The target was a polymerase beta nucleotidyltransferase domain-containing protein from the Parcubacteria group.

Target sequence: MISVPLLSQEFAELASERGLVLGVLFGSQATGKTHAQSDIDIGFIAERRLGLREIAELQEELMTKTGYGNIELVDLKNAPPLLLKKVAEEGVLLYEQEVDLFNRFKVYSIKLYMEARPLYKLQGASIQSFIKRHA

Starting minibinder sequence: SREARIRAILRRRYRRGVASYKADLELLEELIPELEPNRGDPARYREYLEQIGQIMAQIEEIRRQIEEILAELRAQQ

Predicted complex (target, then binder):
Amino acid sequence: MISVPLLSQEFAELASERGLVLGVLFGSQATGKTHAQSDIDIGFIAERRLGLREIAELQEELMTKTGYGNIELVDLKNAPPLLLKKVAEEGVLLYEQEVDLFNRFKVYSIKLYMEARPLYKLQGASIQSFIKRHA
Amino acid sequence: SREARIRAILRRRYRRGVASYKADLELLEELIPELEPNRGDPARYREYLEQIGQIMAQIEEIRRQIEEILAELRAQQ
Repeated sequence: MISVPLLSQEFAELASERGLVLGVLFGSQATGKTHAQSDIDIGFIAERRLGLREIAELQEELMTKTGYGNIELVDLKNAPPLLLKKVAEEGVLLYEQEVDLFNRFKVYSIKLYMEARPLYKLQGASIQSFIKRHA
Repeated sequence: SREARIRAILRRRYRRGVASYKADLELLEELIPELEPNRGDPARYREYLEQIGQIMAQIEEIRRQIEEILAELRAQQ
């Protein structure tokens, strides 16, 4: 059983040190549908874009500070619209640098999802080309 | 050590990324055949196209991340 207050406190401390502006718990730990081996999924936004090594470093630091070994950090600035929608709908706020930032994120995520729906208007040839490139 | 833990995190992301990539390809293979039977149902047809498009975008991002992780792991040796 994880402690959301602990996670929020340690994330906030890390955020002030490393320039994170938003942290949101999502997935099974946010919905309460947990099982053995469930990850602790945390979406974040940083002031600048981070490489995957930098994200791994942040993840390691948060795991050490909280004592939880199953944290996975997800960069919300690089997440696909469907994942953003999931975080917006299920998420439990851990930290926001400014009042209402999470609420603005929710509005943005739903709007982006609705606007990205035209991107799924794929031509049949495009779909077949994609399959061939990845087969 | 801290470096060993960071490297373990990167290797785990690689393994999960490869598994997700394969799972998404399999799901895509299941969804594409559903397009033709549902051409007469615009709402369901659109739903399948939405899922297919999102999965294709996910596959591209997972592939990019896998390549970045491999580059990081090689640089640390």

All structures and binding outcomes described here were predicted by computation, and none was measured.

## Design 1: R13K and E50P

With R13K and E50P in the starting binder, computed binding went down. Lys13 kept the arginine's hydrogen bonds to target Gln59 and the Leu73 backbone, and formed a salt bridge to target Glu72 while binder Arg16 lost its own. Pro50 gave up the glutamate's packing and salt bridge with target Arg117, and the binder shifted. Proline lacks the backbone NH that helices rely on, so it may have distorted the second helix. The starting binder remained the incumbent, the best design so far.

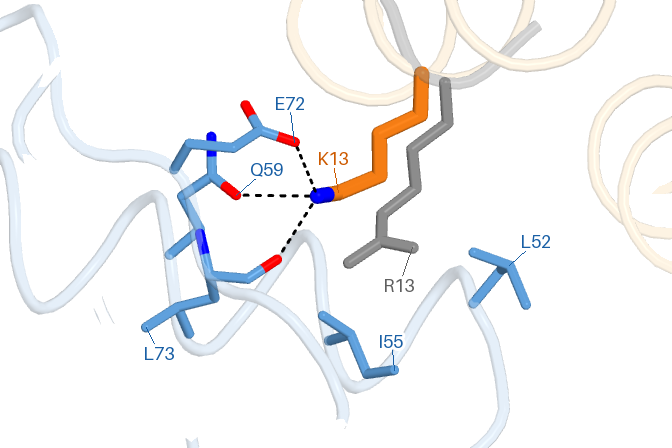
R13K near target Gln59, Glu72 and Leu73 (blue), with the old binder overlaid on the new pose, the old side chain gray and the new one orange. Only one of the repeated predictions is pictured each time, with dashes for its possible hydrogen bonds; a bond that most other predictions lack is treated as absent in the text.

## Design 2: I32M and Q54E

Pairing I32M with Q54E raised computed binding. Binder Gln54 had only grazed target Leu82, whereas Glu54 packed against Leu82 and Tyr120 and hydrogen-bonded to Tyr113. A carboxylate is a good acceptor for a tyrosine hydroxyl, which may explain the gain, though neither swap was tested alone. Met32 touched target Ile127 and Ile131 more lightly than the isoleucine had. Both swaps were carried forward in the new incumbent.

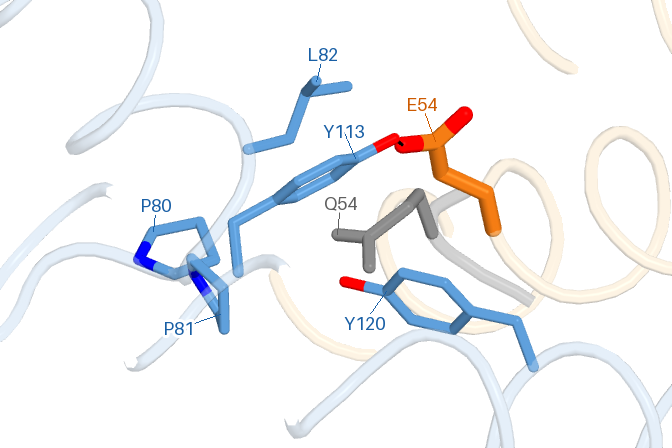
Q54E beside target Leu82, Tyr113 and Tyr120.

## Design 3: R13N and E54I

The design carrying R13N and E54I was expected to be a much weaker binder than the incumbent. Asn13 still hydrogen-bonded to target Gln59 but lost the arginine's hold on Glu72 and the Leu73 backbone, probably for lack of reach. Ile54, unable to hydrogen-bond to target Tyr113, found no lasting partner. The binder also moved on the target.

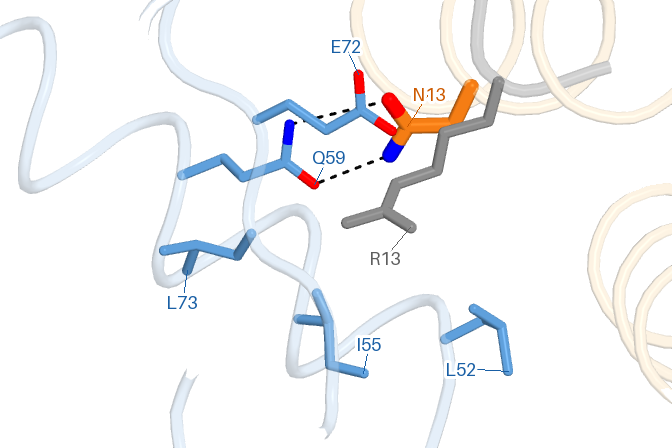
R13N with target Gln59, Glu72 and Leu73.

## Design 4: I9K and E68L

After I9K and E68L, computed binding fell sharply. In the incumbent, Ile9 on the first helix nestled among target Ala56, Gln59, Glu60 and Met63, while binder Glu68 only brushed target Leu52. The new complex could not be modelled reliably, so its contacts were unknown. Placing a charge in the snug site of Ile9 was a plausible cause.

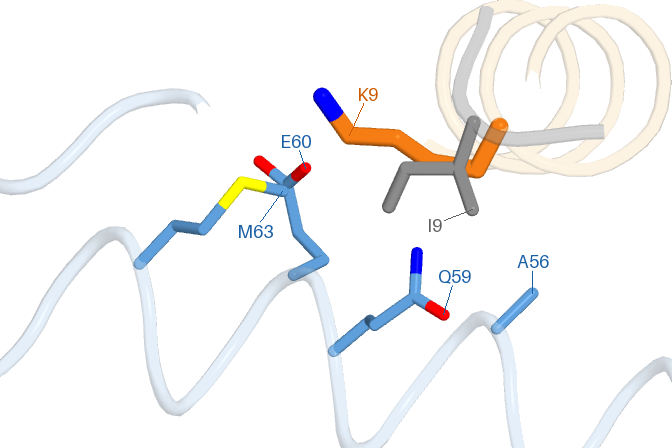
I9K with target Ala56, Gln59, Glu60 and Met63.

## Design 5: E50D and I52V

E50D and I52V each shortened a side chain, and together they lowered computed binding. Asp50 kept the salt bridge to target Arg117 and traded contact with Lys121 for packing and a hydrogen bond with Tyr120. Val52 settled more fully against target Ile127. These contacts did not readily explain the decline, although binder Glu54 lost its own packing against Tyr120.

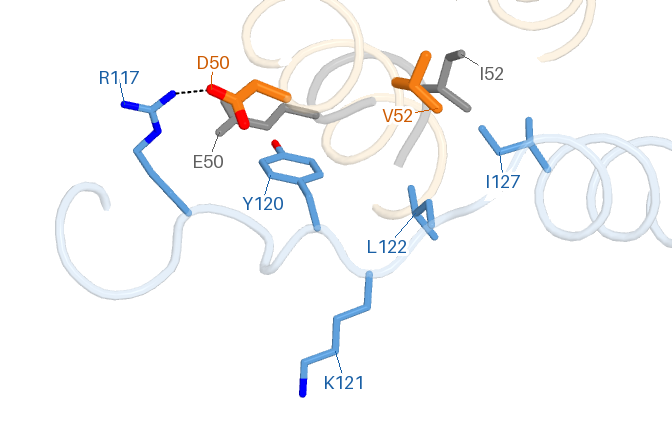
E50D and I52V near target Arg117, Tyr120, Lys121 and Ile127.

## Design 6: S20K and E61Y

S20K with E61Y gave what was expected to be a stronger binder. Position 20 had no stable target contact before or after. On the second helix, Glu61 had rested against target Pro80 alone, but Tyr61 spread across Asn78, Ala79, Pro80 and Leu83. An aromatic ring probably suited this largely nonpolar patch better than a carboxylate, though a contribution from Lys20 could not be excluded. This design became the incumbent.

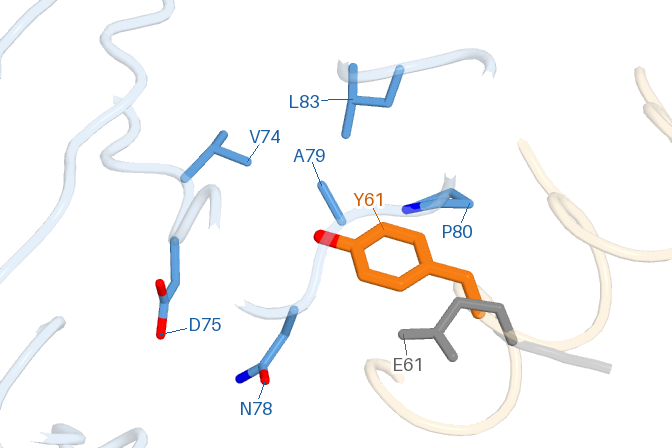
E61Y beside target Asn78, Ala79, Pro80 and Leu83.

## Design 7: E54R and I59Y

Swapping in E54R and I59Y sent computed binding far down. Arg54 still lay against target Tyr113 and Tyr120 but lacked the glutamate's hydrogen bond to Tyr113. Tyr59 met target Phe130 and His134, as the isoleucine had. Farther away, binder Ile9, Leu10 and Arg13 all lost some packing, suggesting that the reversed charge, the added bulk or both had disturbed the wider fit.

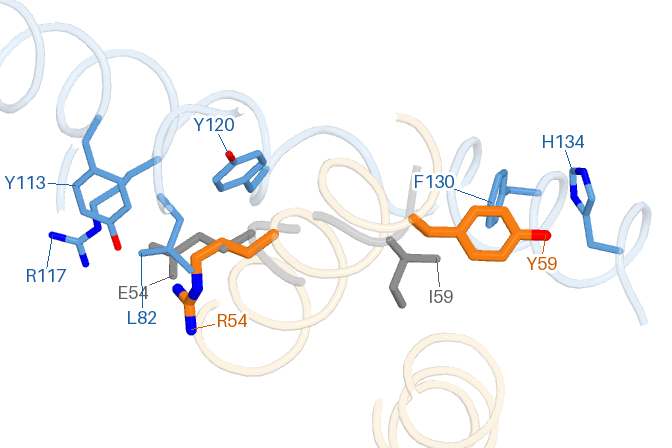
E54R and I59Y with target Tyr113, Tyr120, Phe130 and His134.

## Design 8: L25E and E72S

The combination of L25E and E72S was expected to bind more weakly. Glu25 lost the leucine's contact with target His134, and Ser72 scarcely reached target Arg53, against which the glutamate had packed. Binder Tyr21 also stopped packing against His134, and binder Tyr61 lost target Leu83. Removing a long acidic side chain beside an arginine may have mattered, as may the new charge at position 25.

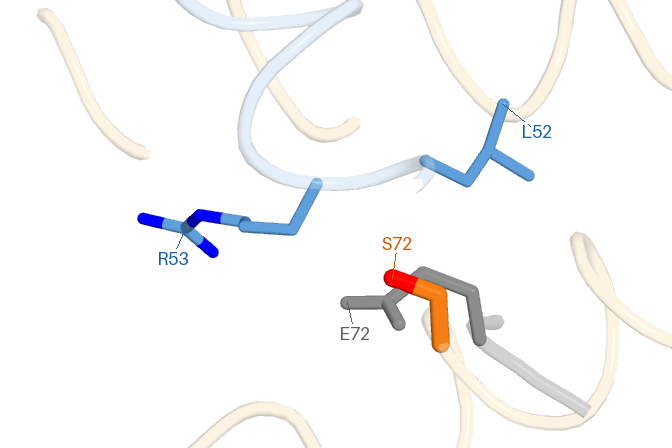
E72S near target Leu52 and Arg53.

## Design 9: E50I and R63A

E50I and R63A left computed binding about level, and neither was kept. Ile50 preserved packing against target Arg117 without the salt bridge, and Ala63 gave up only a glancing contact with target His134. The salt bridge thus appeared dispensable, as ion pairs often are when water competes for their charges.

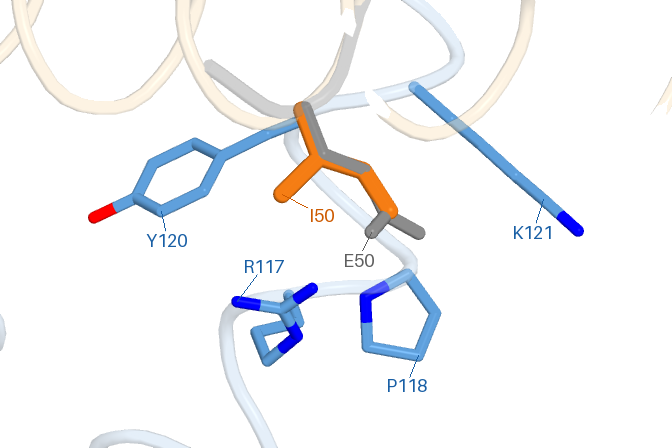
E50I with target Arg117, Pro118, Tyr120 and Lys121.

## Design 10: I9A and R13N

With I9A and R13N, the binder was expected to be far weaker. Ala9 reached only target Ala56, abandoning the isoleucine's contacts with Gln59, Glu60 and Met63. Asn13 again held target Gln59 but neither Glu72 nor the Leu73 backbone. Shrinking side chains on neighboring turns probably loosened the first helix's grip, though the share of each swap was unclear.

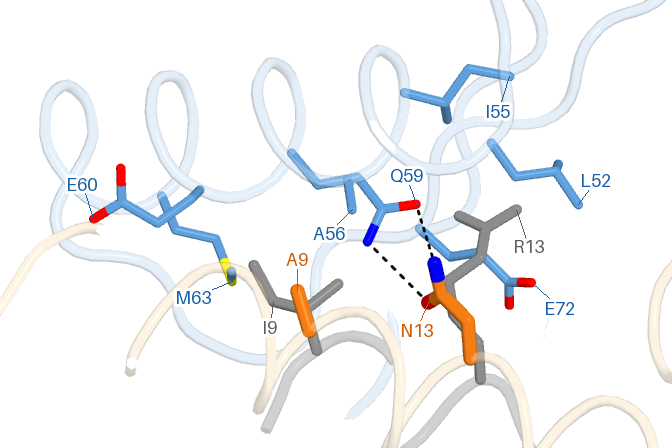
I9A and R13N near target Ala56, Gln59, Glu60, Met63 and Glu72.

## Design 11: R13L and R46Q

Next came R13L and R46Q, and computed binding declined. Leu13 kept packing against target Glu72, but its hydrocarbon side chain could not hydrogen-bond to Gln59 or the Leu73 backbone. Gln46 stayed against target Lys121 while removing a close pairing of positive charges. Any relief there seemed too small to offset the lost hydrogen bonds.

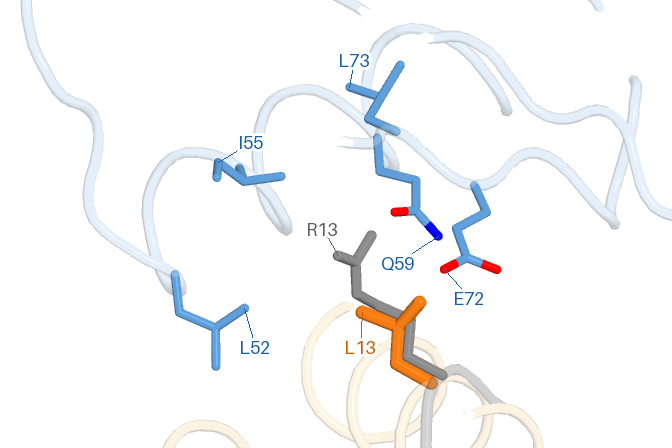
R13L beside target Gln59, Glu72 and Leu73.

## Design 12: L28M and E50N

A design with L28M and E50N was expected to bind about as well as the incumbent, which stayed in place. Met28 retained the leucine's contact with target Phe130 but not Ile131. Asn50 lay against target Arg117 with no salt bridge, a further sign that position 50 did not need a charge.

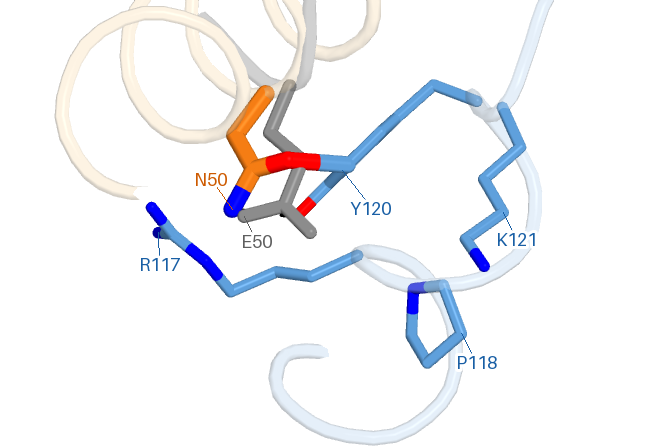
E50N near target Arg117, Pro118, Tyr120 and Lys121.

## Design 13: Y21N and M32F

Y21N and M32F brought a steep drop in computed binding. Binder Tyr21 had offered packing and a hydrogen bond to target His134, and binder Met32 had by now settled against target Ile127 and Ile131. No trustworthy placement emerged for the variant. Asparagine may have been too small to replace the ring, or phenylalanine too rigid to replace methionine.

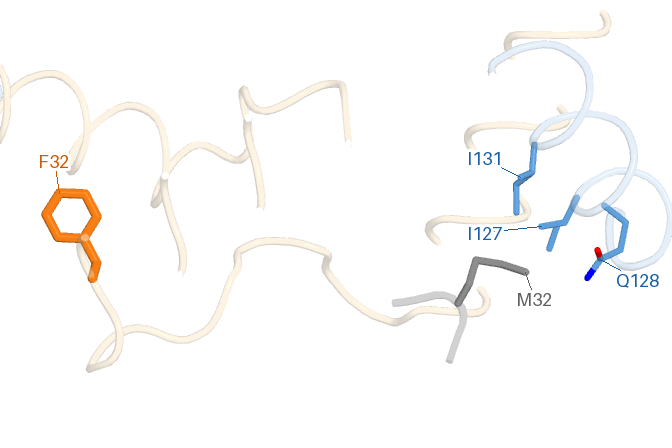
M32F with target Ile127, Gln128 and Ile131, the variant superimposed on the incumbent's pose.

## Design 14: R16Y and I59Y

Together, R16Y and I59Y were predicted to make a much weaker binder. Binder Arg16 had formed salt bridges with target Asp39, Asp41 and Glu72, whereas neutral Tyr16 merely skimmed Asp39. Tyr59 lost the isoleucine's contacts with target Phe130 and His134. Withdrawing a positive charge from an acidic cluster was probably costly, but I59Y had also accompanied the large drop in design 7.

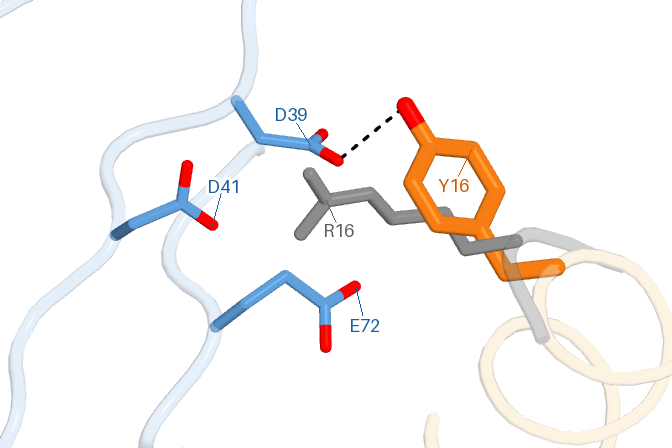
R16Y beside target Asp39, Asp41 and Glu72.

## Design 15: R46M and A57M

Under R46M and A57M, computed binding held roughly steady, and the incumbent was retained. Met46 packed against target Lys121 without the arginine's like charge, and Met57 touched target Tyr120 as the alanine had. Neither easing the repulsion nor adding bulk brought any evident benefit.

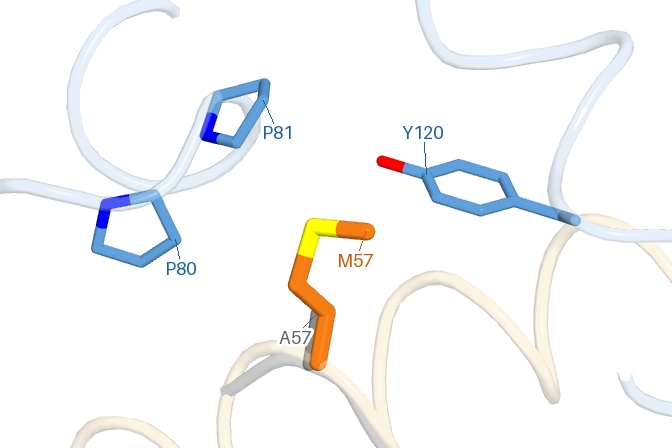
A57M near target Pro80, Pro81 and Tyr120.

## Design 16: L25Y and L49Q

L25Y and L49Q made little difference to computed binding and were not adopted. Tyr25 lost the leucine's contact with target His134, while Gln49 exchanged packing against target Lys121 for faint contacts around it. Because binder positions 21 and 25 lost their His134 packing both here and in design 8, that loss alone probably did not explain the earlier decline.

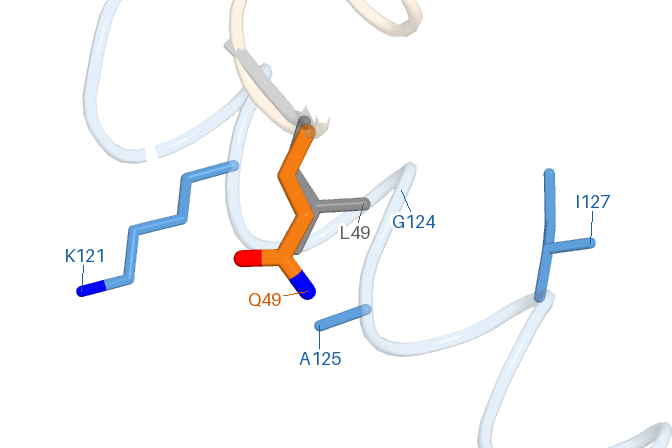
L49Q with target Lys121, Gly124, Ala125 and Ile127.

## What the predictions favored

Design 6 was the best overall. It carried S20K, I32M, Q54E and E61Y, had a confidently modelled interface, and was expected to be a stronger binder than the starting sequence.

Final sequence: SREARIRAILRRRYRRGVAKYKADLELLEELMPELEPNRGDPARYREYLEQIGEIMAQIEYIRRQIEEILAELRAQQ

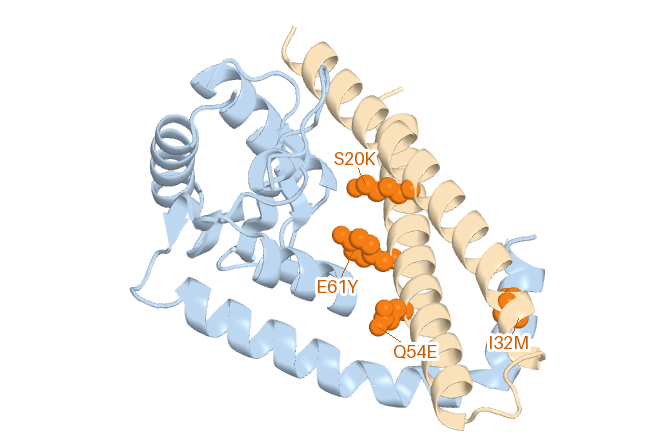
The final complex, with the target pale blue, the binder pale orange and the side chains changed by S20K, I32M, Q54E and E61Y as orange spheres.

Since swaps came in pairs, the preferences of single positions were inferences. On the binder's first helix, the predictions favored a substantial hydrophobic residue, Ile9, against the target helix spanning Ala56 to Met63. They also favored long, positive side chains: Arg13 to reach target Gln59 and the Leu73 backbone, and Arg16 to meet target Asp39, Asp41 and Glu72. On the second helix, they favored an acceptor, Glu54, for target Tyr113 and an aromatic ring, Tyr61, over the patch around target Pro80. Binder Tyr21, Met32 and Ile59 supplied aromatic and aliphatic packing along the target's last helix, from Ile127 to His134.

Binder positions 28, 46, 49, 50, 57 and 63 tolerated some uncharged replacements without gain. The predictions argued against designs that shrank or charged position 9, put neutral residues at 13 or 16, replaced Glu54 with isoleucine or arginine, or introduced proline at 50 or tyrosine at 59. They also disfavored Y21N with M32F and, less severely, L25E with E72S and E50D with I52V.